Researcher: The target is a DUF6950 domain-containing protein from Phyllobacteriaceae, possibly just one domain of it, and the binder is an 89-residue minibinder.

Target sequence: MIVEEFIAAEAAKPFAWARDDCTMMCDRWVRLCRGVSPVTAGLILYHDRETAFALLPRLPQLMNRGMRRAGVETTSEPLAGDVGLVVFGDRIGPALHAGAHWITRHEDGFMAAPLKNFWKAWAI

Starting design: VSEEEREALLKRIDRVEAALLEFAGDNEAGRKYIRDAMERVRKSGMPWKSPRGVAKLVILRAAKAGSDKEFVITKASLESAPDIVDEVQ

Predicted structure:
């Protein structure tokens, strides 16, 4: 499955904190591709909007831990299908490399960012 | 899969690519993205399971390829995006 097909299937789901948000979409992709869960391995725990926002300042550290524990290697040259920590406006969050853009969940669908916007990436 | 089935799959991928490129016109960054995406399809050996939705995502993003700005892809924009799949399948 190419990453664009996965994103198109995700578009059918409404946004939902702790289920269909940026972090959980990326986790589902890593589970599909690698059979491992960075969210589970990193103990990334939240259940609603309030607890998700409380977690945001620590999310990069928790993603690093989760990916390391899941045995997923970093890359300095991300490719389509990779996962990254990407700058969207004044925030950093998980996103999928979709060839021409980083793609993450947005309440109205998806947000796309230029490929240069990644801070860190993992080869999936 | 038989050689005939593989050849038929490759021809269908070529028709989808041609339709996407025709839509992209002179947008060179968009055309490059389309070619790269279709090469990933060829390497996977499988057509898209949801070709309408995937094609609409490719079109909307190809139009924005090469931009240095963030943008939102809304459900409304996906619904209104050109549906080229009905013409090539």
């Amino acid at each position: 499955m190419i990453v664009e097909e996965f994103i198109a299937a995700e578009a059918a789901k409404p946004f939902a904190w702790a289920r269909d948000d940026c972090t959980m979409m990326c986790d589902r992709w890593v589970r599909l591709c690698r059979g491992v869960s960075p969210v589970t391995a990193g103990l990334i725990l939240y259940h609603d909007r309030e607890t998700a926002f409380a977690l945001l300042p620590r999310l990069p550290q928790l993603m690093n831990r989760g990916m390391r524990r899941a045995g997923v290697e970093t890359t300095s040259e991300p490719l389509a299908g990779d996962v990254g920590l990407v700058v969207f406006g004044d925030r950093i969050g998980p996103a999928l490399h979709a060839g021409a853009h980083w793609i993450t969940r947005h309440e109205d669908g998806f947000m796309a960012a230029p490929l240069k916007n990644f801070w860190k990436a993992w080869a999936i | 899969v038989s050689e005939e089935e593989r050849e038929a799959l490759l021809k269908r991928i070529d028709r989808v690519e041609a339709a996407l490129l025709e839509f992209a016109g002179d947008n060179e960054a968009g055309r490059k993205y389309i070619r790269d995406a279709m090469e990933r399809v060829r390497k996977s050996g499988m057509p898209w399971k949801s070709p309408r939705g995937v094609a609409k995502l490719v079109i909307l993003r190809a139009a924005k390829a090469g931009s240095d700005k963030e943008f939102v892809i809304t459900k409304a924009s996906l619904e209104s995006a050109p549906d080229i799949v009905d013409e090539v399948q």

How does the binder sit?

Modeller: All structures and effects on binding here are a prediction model's presumably sensible guesses, not measurements. The binder's second and third helices cover the target's N-terminal region, where binder Tyr33, Arg40 and Arg61 all bond to target Glu4. Binder Phe71 and Ile73, in a short strand, pair through their backbones with target Ala112 and Phe110.

Researcher: What happens with D68E and I73A in round one?

Modeller: They are expected to reduce affinity sharply. No reliable pose emerges, so new contacts cannot be read. Binder loop residue Asp68 only grazes target Pro114 and Lys116. Alanine could keep Ile73's backbone bond, but its smaller side chain may support the strand poorly.

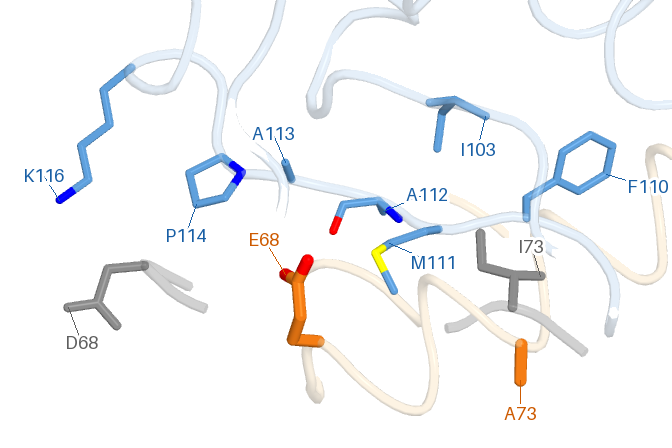
I73A and D68E on the incumbent's pose near target Phe110, Pro114 and Lys116, with old side chains gray, new ones orange and target residues blue. Dashes in these pictures mark polar contacts in a single prediction; the description keeps to bonds found in a majority of the models.

Researcher: And R61H, A65G, D68N and I73Y?

Modeller: Predicted affinity falls steeply, with no dependable pose. Histidine is probably too short for binder Arg61's salt bridge to target Glu4, glycine may loosen the loop beside target His101, and tyrosine may crowd the strand. The four mutations cannot be separated.

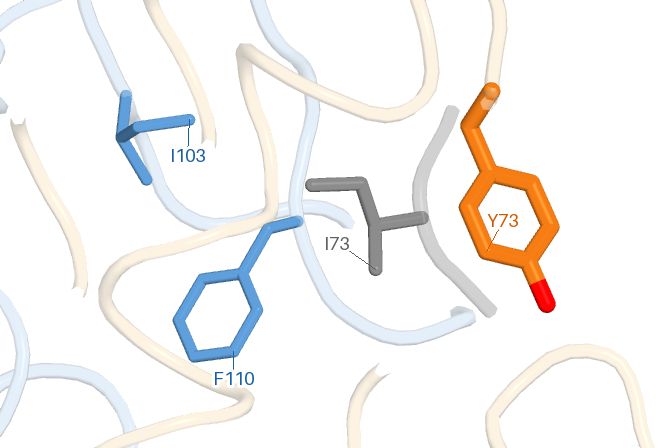
I73Y on the incumbent's pose, beside target Ile103 and Phe110.

Researcher: What about W48Y, A65V, E70R and T74H?

Modeller: A large reduction in affinity is expected, and the placement is uncertain. Of these binder loop residues, only Glu70 makes substantial contact, resting against target Phe88 and Ala113 and hydrogen-bonding to the Gly89 backbone. Arginine reverses its charge and may not reproduce that bond.

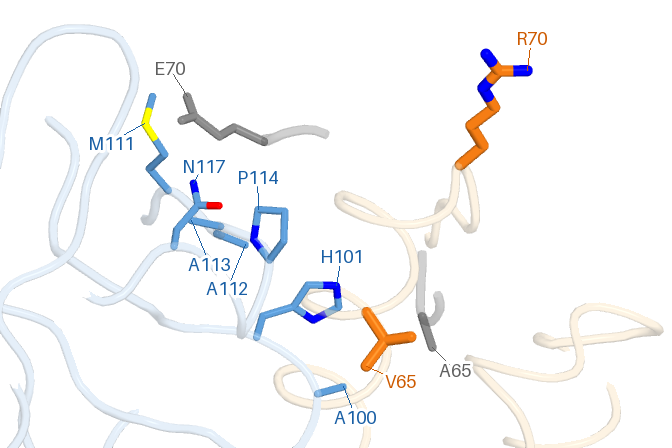
E70R and A65V on the incumbent's pose, with target His101, Ala113 and Pro114.

Researcher: How do E70D and I73V fare?

Modeller: They too are expected to reduce affinity greatly, leaving no convincing pose. Each keeps its chemistry but loses a carbon. Binder Asp70 may fall short of target Gly89, or Val73 may underfill the space beside target Phe110.

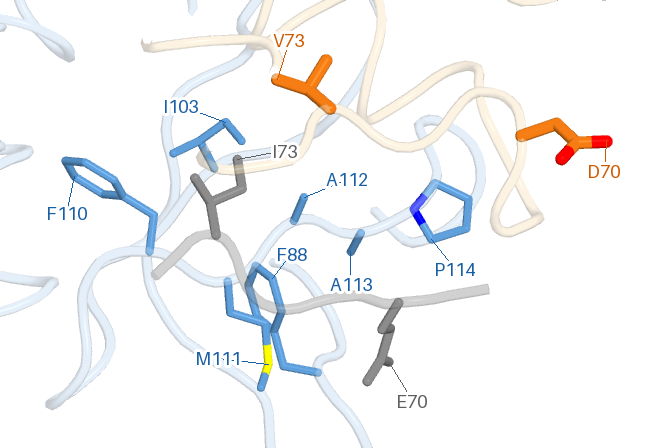
E70D and I73V on the incumbent's pose, near target Phe88, Phe110 and Ala113.

Researcher: Next come W48L, K64N, T74R and K75M.

Modeller: Expected affinity drops heavily, and the binder has no settled position. Its Lys64 and Lys75 bond through their backbones to target His101 and Asp108, which the replacements could also do, while Trp48 and Thr74 hardly reach the target. The contacts do not explain this loss.

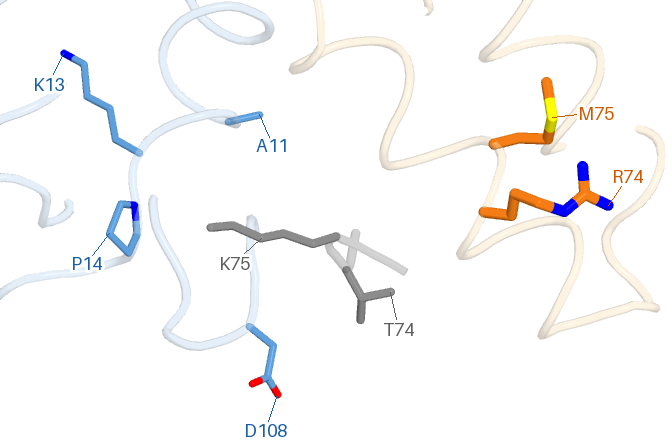
K75M and T74R on the incumbent's pose, with target Lys13, Pro14 and Asp108.

Researcher: What do S50H and F71T do?

Modeller: The pair is expected to reduce affinity substantially, with no trustworthy pose. Binder Ser50 makes a backbone-mediated bond to target Glu5. Binder Phe71 lies against target His101 and Ala112, and threonine cannot supply its broad aromatic surface, a plausible cause.

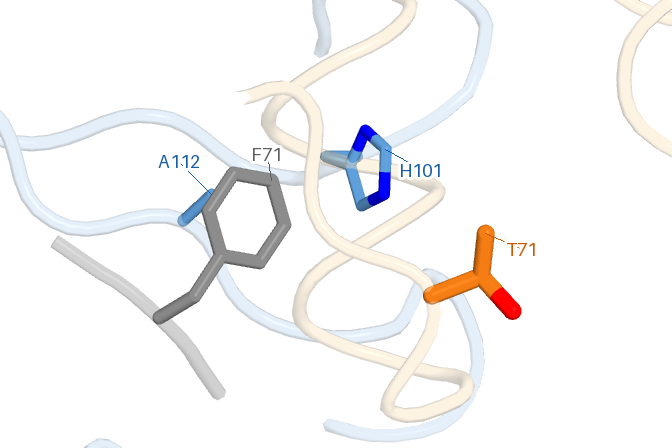
F71T on the incumbent's pose, beside target His101 and Ala112.

Researcher: And A65K with S67T?

Modeller: Much lower affinity is predicted, again without a clear pose. Binder Ala65 and Ser67 only brush target His101 and Pro114, so contacts say little. Larger side chains might disturb the loop leading into the strand.

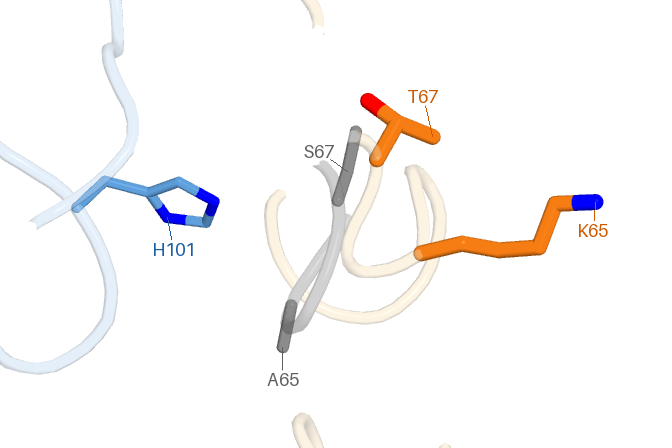
A65K and S67T on the incumbent's pose, near target His101.

Researcher: What follows from G53D, K64E, E70L and L78Y?

Modeller: A severe drop in expected affinity, and an unresolved pose. Leucine at binder position 70 cannot make a side-chain hydrogen bond to target Gly89. The other mutations add acidity at binder positions 53 and 64 and bulk near target Ala11, so they may contribute.

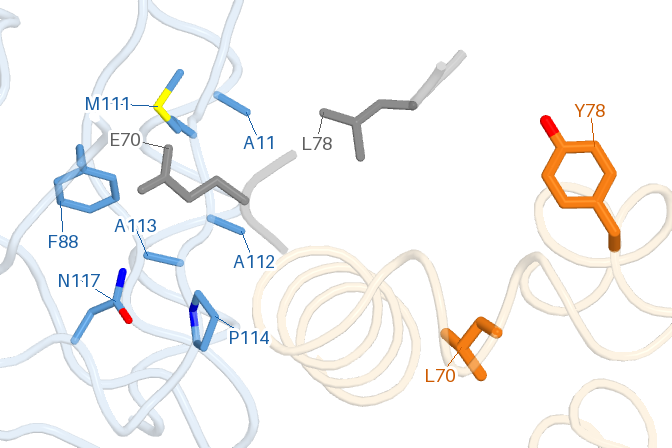
E70L and L78Y on the incumbent's pose, with target Ala11, Phe88 and Ala113.

Researcher: How about K69E and E70D?

Modeller: Together they are expected to reduce affinity by a wide margin, with no credible pose. Binder Lys69 just skims target Pro114, so shortening the well-engaged Glu70 is the likelier cause. The starting design remains the incumbent.

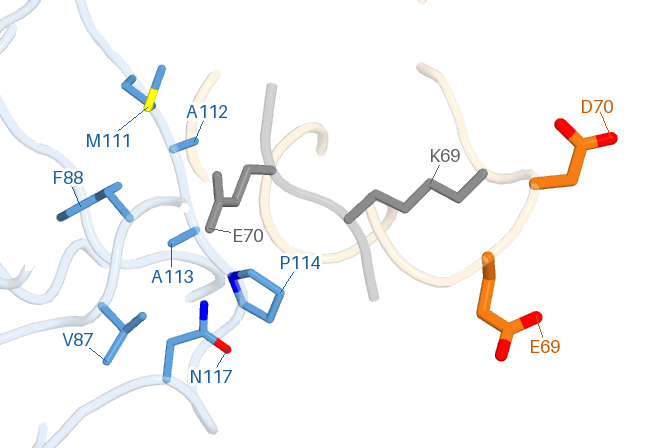
E70D and K69E on the incumbent's pose, near target Phe88, Ala113 and Pro114.

Researcher: What about R61L and D86E?

Modeller: They are expected to enhance affinity greatly, and both carry forward in a new incumbent. In the third helix, binder Arg61 gives up its salt bridge to target Glu4 and its contacts with Ala98 and Ile103. Leu61 instead nestles against target His101 and makes a backbone-mediated bond to it, while binder Lys64 loses its own. Binder Leu78 also comes to rest on target Phe110.

Binder Arg40 already pairs with target Glu4, so a compact nonpolar residue may suit this spot better than a second arginine. Position 86 has no lasting target contact, making R61L the likelier driver, though it is not isolated.

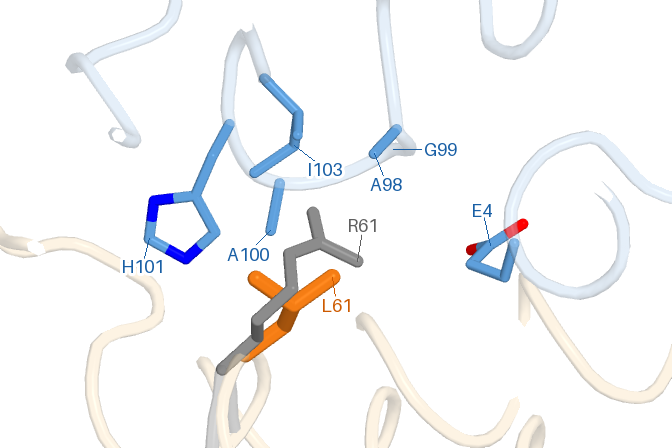
R61L among target Glu4, Ala98, His101 and Ile103.

Researcher: Then L9Q, S50N, K64Q and K75P?

Modeller: Expected affinity is about unchanged, so the incumbent stays. Binder Asn50 keeps the bond to target Glu5 and lies closer against it. Pro75, in the fourth helix, removes a positive charge near target Arg105 but loses the backbone bond to Asp108, and binder Leu78 leaves target Phe110. These effects may cancel. Binder Gln9 is off the interface, and Gln64 remains peripheral.

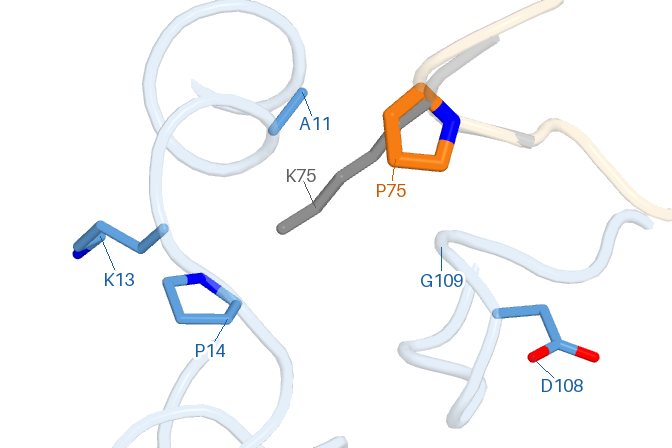
K75P beside target Asp108 and Gly109.

Researcher: And R15K with K69E?

Modeller: They are expected to leave affinity essentially level, and neither is kept. Binder position 15 makes no steady contact, and 69 still only grazes target Ala112 and Pro114. New bonds from binder Tyr33 to the target's Ala98 backbone and from binder Asp68 to target Lys116 bring no clear benefit. Tolerance of K69E here supports suspecting E70D earlier, although the background differs.

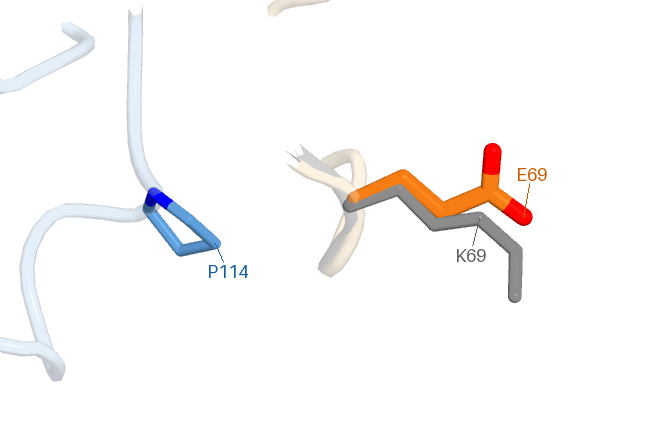
K69E next to target Pro114.

Researcher: What comes of R12L, K64Q, V72I and K75P?

Modeller: This set is expected to enhance affinity, and all four mutations enter the incumbent. In the binder strand, Val72 touches target His106, while the longer Ile72 also reaches Met111. Binder Tyr33 gains its bond to the target's Ala98 backbone. Pro75 makes the same trade as before, and binder Leu78 again leaves target Phe110.

K64Q and K75P already appeared in a neutral round, so added nonpolar contact from V72I is an attractive explanation. R12L, though off the interface, could also help.

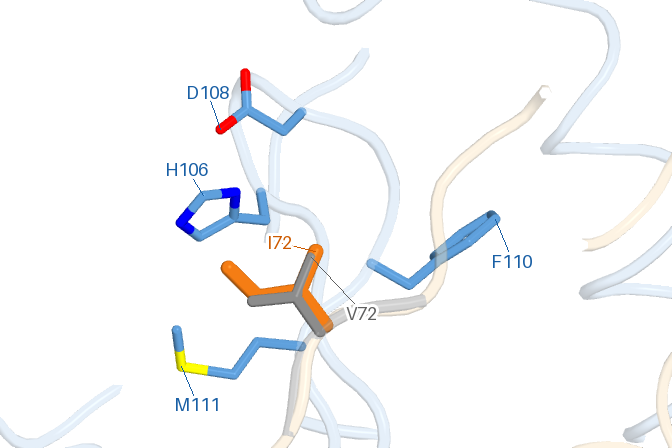
V72I with target His106, Phe110 and Met111.

Researcher: How do S50N, S67Y, E70L and I73L compare?

Modeller: They are expected to reduce affinity drastically, with no secure pose. S50N was tolerated earlier. Suspicion falls on losing binder Glu70's bond to target Gly89, reshaping Ile73, or adding a ring near target Pro114.

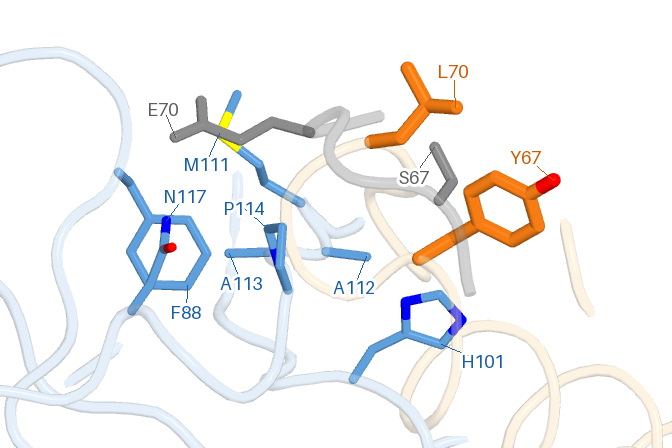
E70L and S67Y on the incumbent's pose, near target Phe88, Ala113 and Pro114.

Researcher: And K49R with I73M?

Modeller: Predicted affinity plunges, and the pose is indeterminate. Arginine keeps binder Lys49's charge and could keep its backbone bond to target Glu5. Methionine lacks isoleucine's strand-favoring branch, though valine, which has one, also fared poorly. Both size and shape may matter opposite target Phe110.

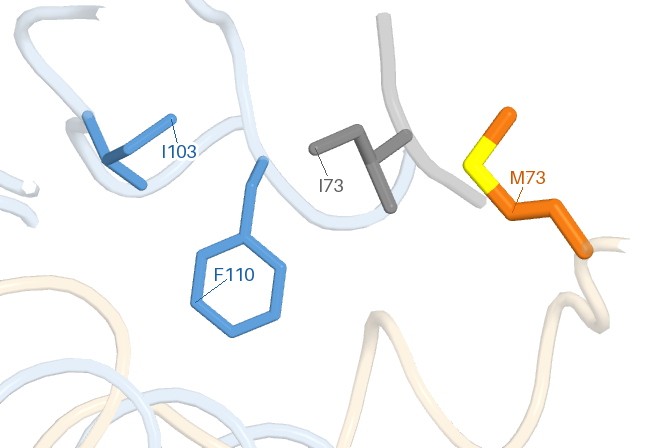
I73M on the incumbent's pose, beside target Ile103 and Phe110.

Researcher: What about R40N, L57S, D68E and I73K?

Modeller: Expect a major reduction in affinity, with no reliable placement. Asparagine cannot form binder Arg40's salt bridge to target Glu4, serine shrinks Leu57's cover over target Glu4 and Ile7, and Lys73 brings charge beside nonpolar target residues. Any could be responsible.

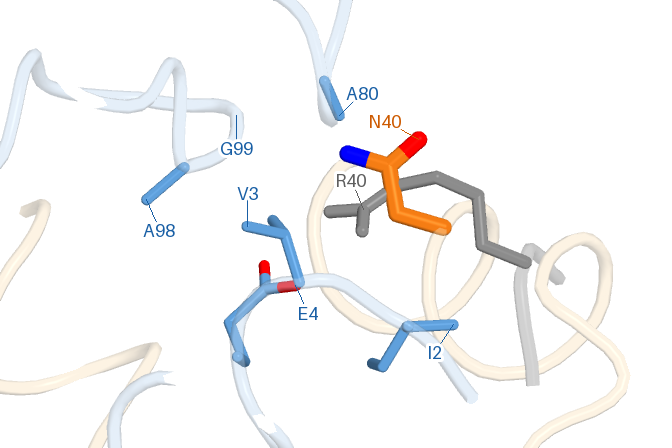
R40N on the incumbent's pose, with target Ile2, Glu4 and Ala80.

Researcher: And L57I, L61V, F71Y and L78K?

Modeller: These are expected to reduce affinity strongly, and no firm pose remains. Binder Leu57 lies on target Ile7, while Leu61 and Phe71 both touch target His101. Isoleucine and valine suit helices less well than leucine, and tyrosine's hydroxyl may not fit. Binder Lys78 also adds charge near target Ala11, so the cause is unclear.

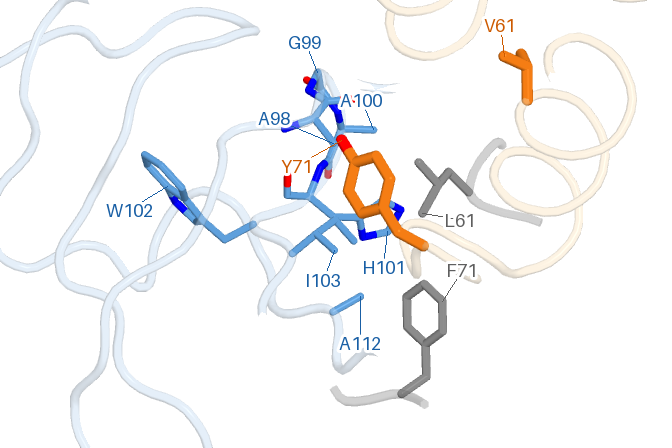
F71Y and L61V on the incumbent's pose, around target His101, Ile103 and Ala112.

Researcher: Which design is best overall?

Modeller: The one carrying R12L, R61L, K64Q, V72I, K75P and D86E. Its predicted interface is confident, and it is expected to enhance affinity greatly over the start.

Final design: VSEEEREALLKLIDRVEAALLEFAGDNEAGRKYIRDAMERVRKSGMPWKSPRGVAKLVILLAAQAGSDKEFIITPASLESAPDIVEEVQ

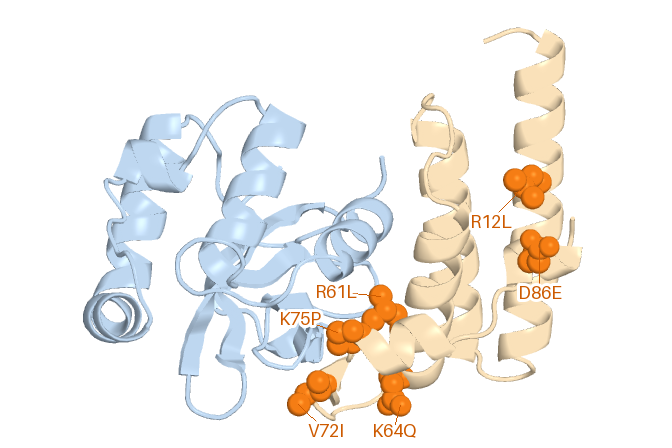
The whole final complex, target pale blue and binder pale orange, with side chains that differ from the start as orange spheres.

Researcher: What does this target want from a binder?

Modeller: The predictions favor polar partners for target Glu4, supplied by binder Tyr33 and Arg40, with nonpolar Val41 and Leu57 covering target Ile2 and Ile7. The loop at binder positions 49 and 50 holds target Glu5 through backbone bonds. Around target His101, they favor binder Leu61 and aromatic Phe71, and against target His106 and Met111, an isoleucine at binder position 72.

They also favor preserving the strand pairing with target Phe110 and Ala112, and binder Glu70's reach to target Gly89. Avoid replacing binder Glu70 or Ile73, even conservatively, and be wary of altering Ala65, Ser67 or Phe71. Every variant that did so lost its predicted pose, although each carried more than one mutation.